Researcher: The target is a thiol:disulfide interchange protein from unclassified Betaproteobacteria, or possibly one domain of it.

Its sequence is: MNAILSNPNCPYCKRFEEDLAKLDDITVYILPWAVVKPESVRQAKAVWCSKDRVKAWNDLMFRRIEPQAPTDCDNPIEKIIEFGRNLGANSTPTWFVETGERYSGAMPLEEVRKLLDGASPPKR

The starting minibinder, 86 residues long, is: GSVWFIVSFKTKNGPKSFAYRVDSDDSDDEIIKTLEEFVDKVKKLKENPDVKSIFIAVLGVDPKLFDKVLKYFASKFSSSLFIALN

This is the structural model for those sequences.
């Protein structure tokens, strides 16, 4: 399982997620990190308040379809902003492998595969 | 499925993080042992005066396992210390 602090207004985030979607053997948690632009906050909240968050996020990131849900549901968007700032993240994407090791910036899928494979130790 | 919990914190040498994981096919004893180890490490961070801004994120797709982990953390920590991202 892997996590990404990603932003709907970051072209590198879009391309990185497109590449990661080609891998069918990993789970990637998207943490909408609503920095970069003020509209990122509205977009992230609207995605979170959508009945199908995964679809709403993918529509925004891969198809440029704006989410239509309201932004006033209980959501963690400000907490995600704090989490990223607390980590000292200053670029998008910022992402984590299963050990919690953090990486900054998009990278080629070949290098991502090596990092993911090396970071999936058996817990048992 | 899995549930992943990452703690972030600040030190004099900059920000740090580490993560632990439990899996749906782990035994209950294995799950509890992993949770106890993580909680112990977080408590040690709270006791360290050089450590600031402790924050936990809990991530997972397995609803039963996710609920089990969240209930455990709620029994050990203030609700302001962690967030659930499901």
């Amino acid at each position: 399982m892997n996590a990404i602090l990603s932003n709907p207004n970051c072209p590198y985030c879009k391309r990185f997620e497109e590449d990661l979607a080609k891998l069918d053997d990993i789970t990637v948690y998207i943490l909408p990190w609503a920095v970069v632009k003020p509209e990122s906050v509205r977009q992230a909240k609207a995605v979170w308040c959508s009945k199908d968050r995964v679809k709403a996020w993918n529509d925004l990131m891969f198809r440029r379809i704006e989410p239509q849900a309201p932004t006033d549901c209980d959501n963690p968007i400000e907490k995600i902003i704090e989490f990223g700032r607390n980590l000292g993240a200053n670029s998008t994407p910022t992402w984590f492998v299963e050990t919690g090791e953090r990486y900054s910036g998009a990278m080629p899928l070949e290098e991502v595969r090596k990092l993911l494979d090396g970071a999936s130790p058996p817990k048992r | 499925g899995s549930v992943w919990f990452i703690v972030s914190f600040k030190t004099k040498n900059g920000p740090k993080s580490f993560a632990y994981r439990v899996d749906s096919d782990d035994s209950d004893d294995e799950i509890i042992k992993t949770l106890e180890e993580f909680v112990d490490k977080v408590k040690k961070l709270k006791e360290n005066p050089d450590v600031k801004s402790i924050f936990i994120a809990v991530l997972g797709v397995d609803p039963k396992l996710f609920d089990k982990v969240l209930k455990y953390f709620a029994s050990k920590f203030s609700s302001s210390l962690f967030i659930a991202l499901n």

What is the site like?

Modeller: It spans helices bearing target Lys79, Phe83, Asn86 and Leu87, and strands bearing Tyr29, Phe96 and Val97. All structures and binding outcomes here are computer predictions rather than measurements.

Researcher: The first candidate is Ile6Tyr, in the binder's first strand, where isoleucine rests against target Phe96. How would you describe its impact on binding?

Modeller: Negative, the prediction suggests. No reliable pose emerges, but tyrosine may be too bulky for this hydrophobic contact.

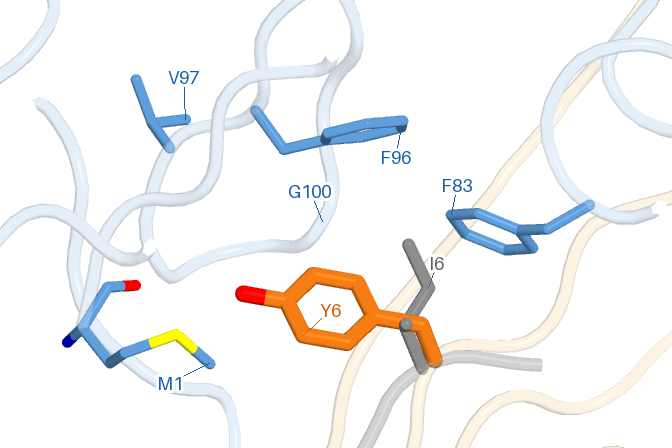
Ile6Tyr, with the old side chain in gray, the new in orange, and target residues including Phe83 and Phe96 in blue. Here and below, any dashes link polar atoms that lie close in one sampled model; the description keeps to bonds found in a majority of the models.

Researcher: Binder Ala19, in the second strand, shares a backbone hydrogen bond with target Thr99. Is it correct to say that Ala19Gln outperforms the current lead?

Modeller: No, it is predicted to underperform. Its placement is uncertain, though a longer side chain might keep the backbones apart.

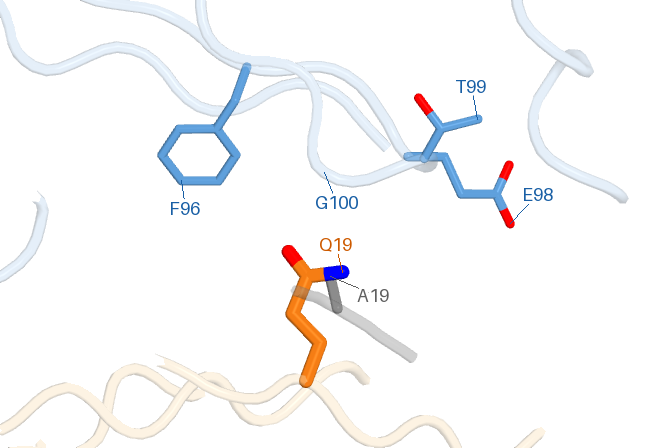
Ala19Gln beside target Glu98, Thr99 and Gly100.

Researcher: Next come Asp23Glu, Ser53Thr and Leu85Ala together. Binder Asp23 grazes target Lys123 and Arg124, Ser53's backbone hydrogen-bonds to target Asn86, and Leu85 nestles against target Leu31, Pro76 and Ile80. Good or bad for binding?

Modeller: Neither, as modelled, so the current lead stays. Glu23 only brushes target Arg124, Thr53 target Asn86, and Ala85 target Leu31 and Trp48. Binder Val61 also loses its backbone hydrogen bond to target Tyr29. These thinner contacts don't explain the unchanged result.

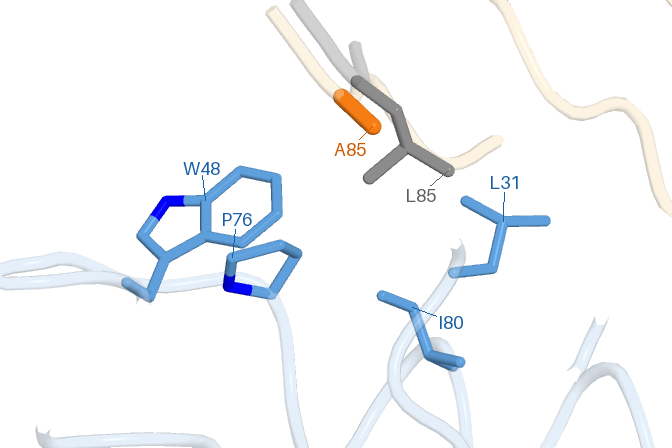
Leu85Ala among target Leu31, Trp48, Pro76 and Ile80.

Researcher: Would Asp23Asn alone, removing the charge near target Lys123 and Arg124, strengthen the binder's grip?

Modeller: No, predicted binding stays roughly where it was. Asn23 has no lasting target contact, and binder Val61's backbone bond disappears again. The charge seems dispensable.

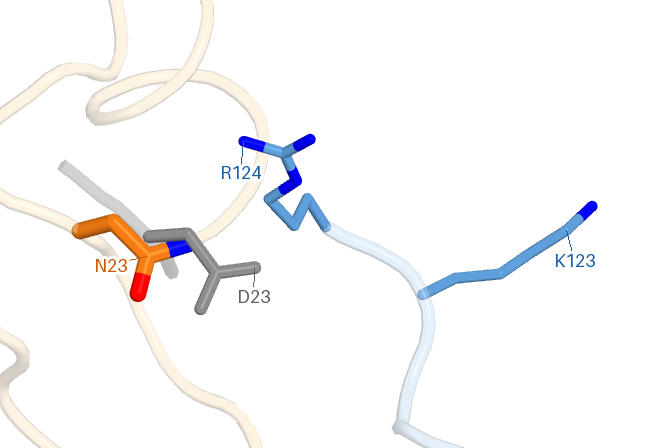
Asp23Asn with target Lys123 and Arg124.

Researcher: Binder Ile83, in the fourth strand, lies against target Lys79. Does Ile83His strengthen the hold?

Modeller: No, computed binding gets weaker, with no dependable pose. Polar histidine probably suits the lysine's hydrocarbon stem less well than isoleucine does.

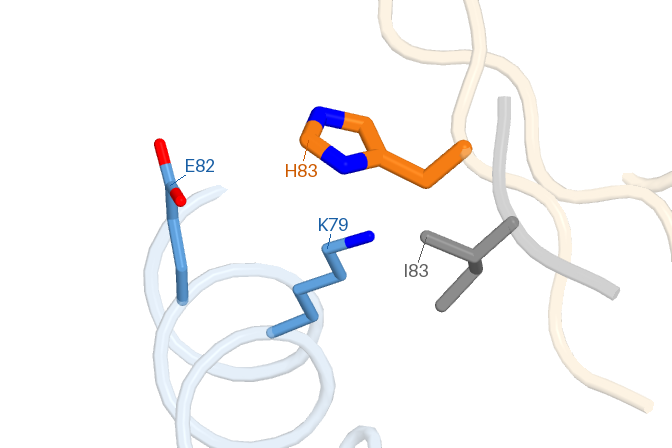
Ile83His near target Lys79 and Glu82.

Researcher: Consider Ile6Val, Lys10Pro and Gly60Tyr. Binder Ile6 meets target Phe96, Lys10 skims target Arg85 and Asn86, and the loop residue Gly60 bonds through its backbone to target Tyr29. What is their combined impact?

Modeller: Negative, most likely, and the model cannot place the binder with confidence. Proline might disrupt the first strand, valine loosen packing, or tyrosine strain the loop; their effects can't be separated.

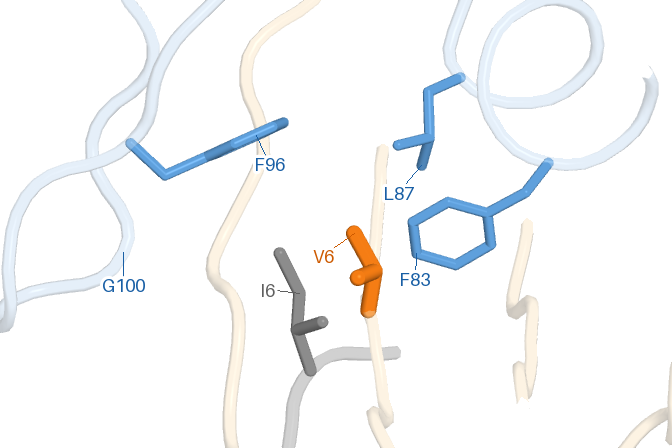
Ile6Val with target Phe83, Leu87 and Phe96.

Researcher: Is it correct that Lys10Met, replacing that light touch on target Arg85 and Asn86, outperforms the current lead?

Modeller: No, predicted performance is on par. Met10 finds no steady partner, and binder Val61's backbone bond is lost. Lysine apparently contributes little in this design.

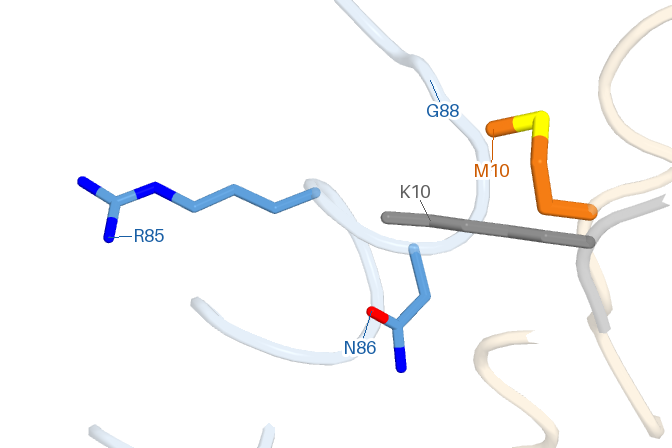
Lys10Met near target Arg85, Asn86 and Gly88.

Researcher: Good or bad for binding: Lys10Leu, at the same glancing contact?

Modeller: Neither, in the prediction. Leu10 just reaches target Asn86, and the same backbone bond goes. This position probably offers little hydrophobic surface to cover.

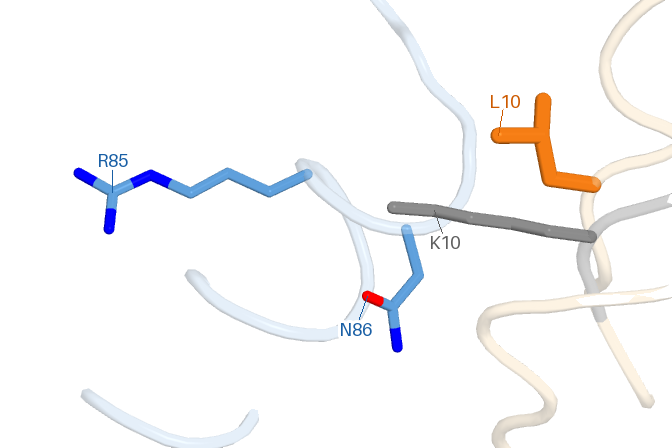
Lys10Leu beside target Arg85 and Asn86.

Researcher: Binder Ile6 contacts target Phe96, Phe9 has no steady target partner, and Ala57 sits against target Phe83. Would Ile6Phe, Phe9Tyr and Ala57Asp together strengthen the grip?

Modeller: No, they greatly weaken the predicted grip and leave no trustworthy pose. Burying aspartate's charge against an aromatic ring could be costly, as could crowding at position 6, but neither is isolated.

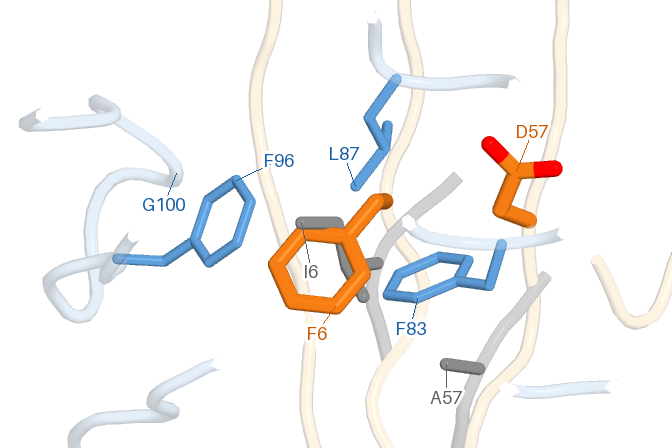
Ile6Phe and Ala57Asp with target Phe83, Leu87 and Phe96.

Researcher: Binder Ser8, in the first strand, hydrogen-bonds to target Asn86 and touches Leu87. Does Ser8Ala strengthen the hold?

Modeller: No, modelled binding stays about level, so the replacement isn't kept. Alanine settles against target Phe83 and Leu87, perhaps offsetting the lost bond with hydrophobic contact.

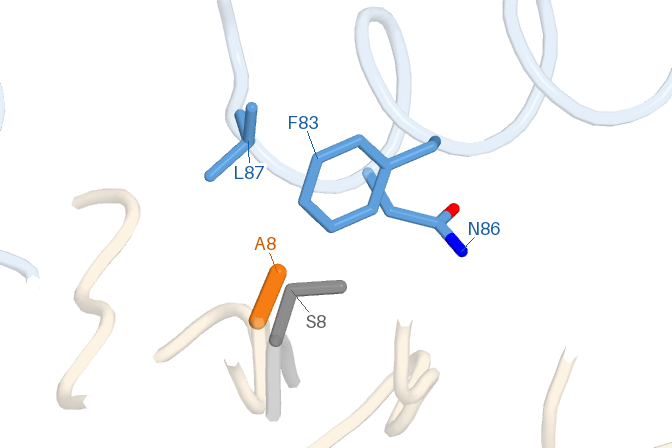
Ser8Ala beside target Phe83, Asn86 and Leu87.

Researcher: On that strand, binder Trp4 leans on target Met1 and Glu98. How would you describe the impact of Trp4Asp?

Modeller: Negative, by prediction, with the pose unresolved. Aspartate gives up a broad packing surface and may repel target Glu98.

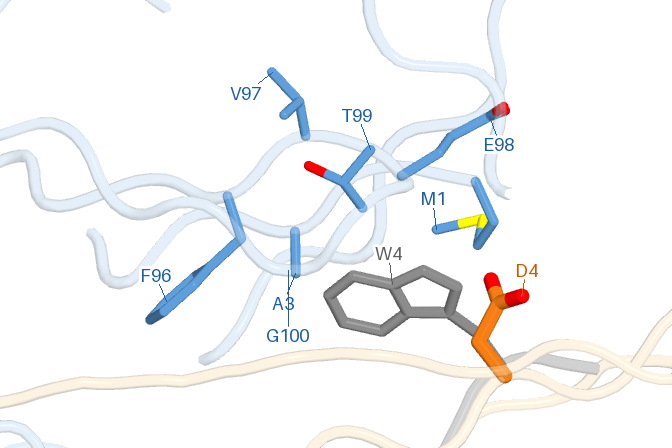
Trp4Asp with target Met1, Phe96 and Glu98.

Researcher: Now take Ser8Ala, Phe55Ser and Val61Lys. Binder Ser8 contacts target Asn86 and Leu87, third-strand Phe55 meets target Phe83, and Val61 both touches and backbone-bonds to target Tyr29. Is it correct that this candidate outperforms the current lead?

Modeller: Yes, it is predicted to, and all three replacements carry forward. Ala8 fits against target Phe83 and Leu87, Ser55 hydrogen-bonds to target Asn86, and Lys61 lies along target Tyr29 without the backbone bond. Binder Lys10 gains a bond to target Arg85's backbone, and binder Ser53 presses against target Asn86. Since Ser8Ala alone is neutral, the gain probably needs one or both of the others.

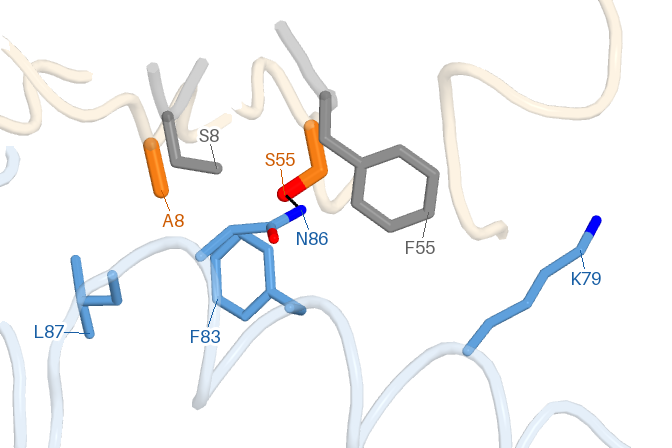
Ser8Ala and Phe55Ser with target Phe83, Asn86 and Leu87.

Researcher: Binder Ser17, in the second strand, hydrogen-bonds to target Gly100's backbone. Good or bad for binding: Ser17Tyr?

Modeller: Good, by a large predicted margin, and this becomes the current lead. Tyrosine lies against target Leu87, Phe96, Val97 and Gly100, and hydrogen-bonds to the backbones of Val97 and Glu101. It likely fills a hydrophobic hollow while satisfying polar groups at the rim.

Binder Ile6 gains contact with target Met1, Ala19 with target Glu98, and Ser53 trades packing for a hydrogen bond to target Asn86. The bonds from binder Lys10 and Ala19 to the target backbone are lost.

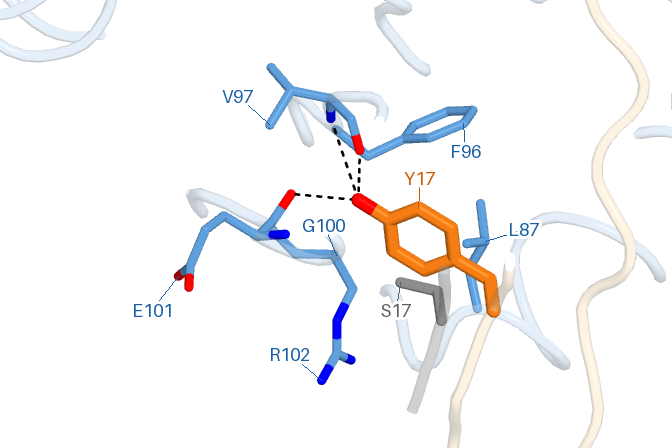
Ser17Tyr among target Leu87, Phe96, Val97, Gly100 and Glu101.

Researcher: Neighbouring binder Lys16 only grazes target Asn86. Would Lys16Ser strengthen the grip?

Modeller: No, it weakens the modelled grip. Serine grazes the same residue, but binder Tyr17 exchanges its bond to target Val97 for one to Gly100. Binder Trp4 loses target Tyr29 and Ile6 loses target Met1, although Lys61 gains a backbone bond to target Tyr29. The effect looks indirect.

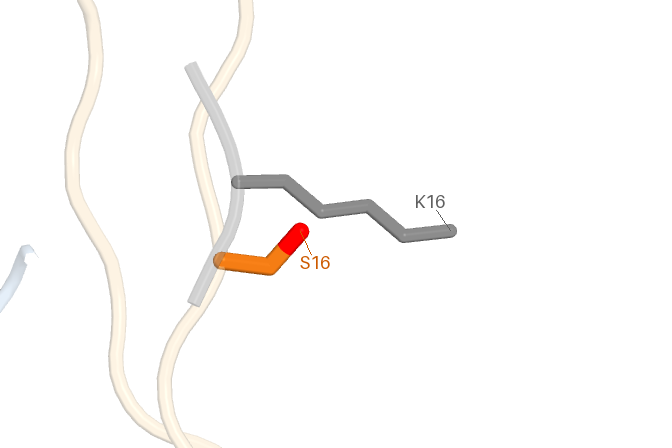
Lys16Ser, with no target residue close enough to be drawn.

Researcher: Binder Phe9 now brushes target Asn86. Does Phe9Trp strengthen the hold?

Modeller: No, predicted binding gets much weaker. Trp9 keeps that faint contact, while binder Tyr17, Trp4 and Ile6 change as in the previous candidate, and Leu59 picks up target Met1. The larger ring may disturb the binder's own packing.

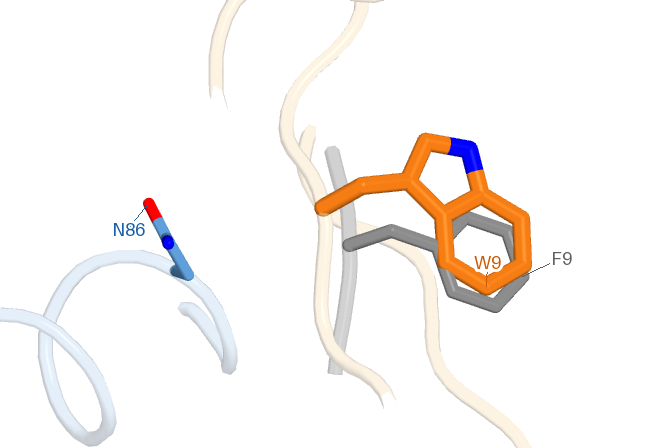
Phe9Trp near target Asn86.

Researcher: Binder Phe9 skims target Asn86, Lys10 now rests on it, and Tyr20 just reaches target Arg124. What is the impact of Phe9His, Lys10His and Tyr20Glu together?

Modeller: Strongly negative, as computed. Both histidines graze target Asn86, His10 also Arg85, and Glu20 has no stable target contact. Binder Tyr17 loses target Val97 altogether and Trp4 loses target Tyr29, while Leu59 gains target Met1. Polar replacements for two aromatics might unsettle the fold, though none can be singled out.

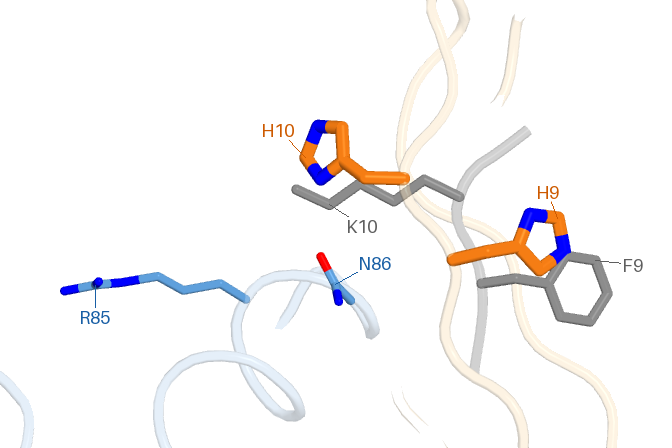
Lys10His and Phe9His near target Arg85 and Asn86.

Researcher: Which design is best overall?

Modeller: The one carrying Ser8Ala, Ser17Tyr, Phe55Ser and Val61Lys. It has a confidently modelled interface and is predicted to bind far better than the start.

Its sequence is: GSVWFIVAFKTKNGPKYFAYRVDSDDSDDEIIKTLEEFVDKVKKLKENPDVKSISIAVLGKDPKLFDKVLKYFASKFSSSLFIALN

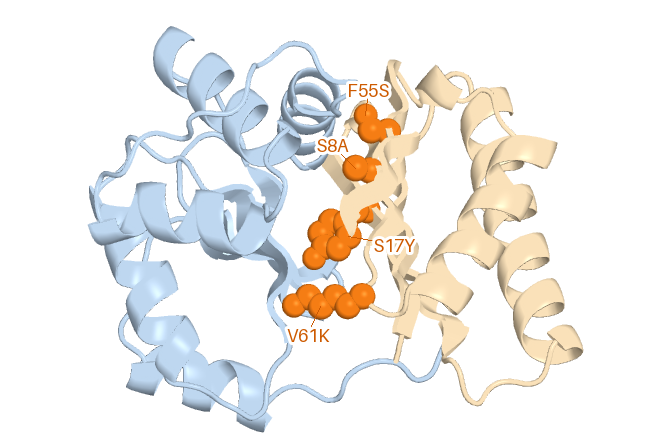
The whole final complex, with the target pale blue, the binder pale orange, and side chains that differ from the start as orange spheres.

Researcher: What does this target want from a binder?

Modeller: The predictions most clearly favor tyrosine at binder position 17, combining packing against target Leu87 and Phe96 with hydrogen bonds to the target backbone. They favor keeping a broad aromatic at binder position 4, against target Met1 and Tyr29, and isoleucines at 6 and 83, against target Phe83. The best design also covers that ring with small alanines at 8 and 57, and offers target Asn86 hydrogen bonds from serines at 53 and 55.

Binder positions 10 and 23 look fairly tolerant in the starting design. The predictions argue against aspartate at 4, bulk at 6, glutamine at 19, histidine at 83 and, less certainly, charge at 57. They also favor preserving binder Phe9 and Lys16, which hardly reach the target but may position the residues that do.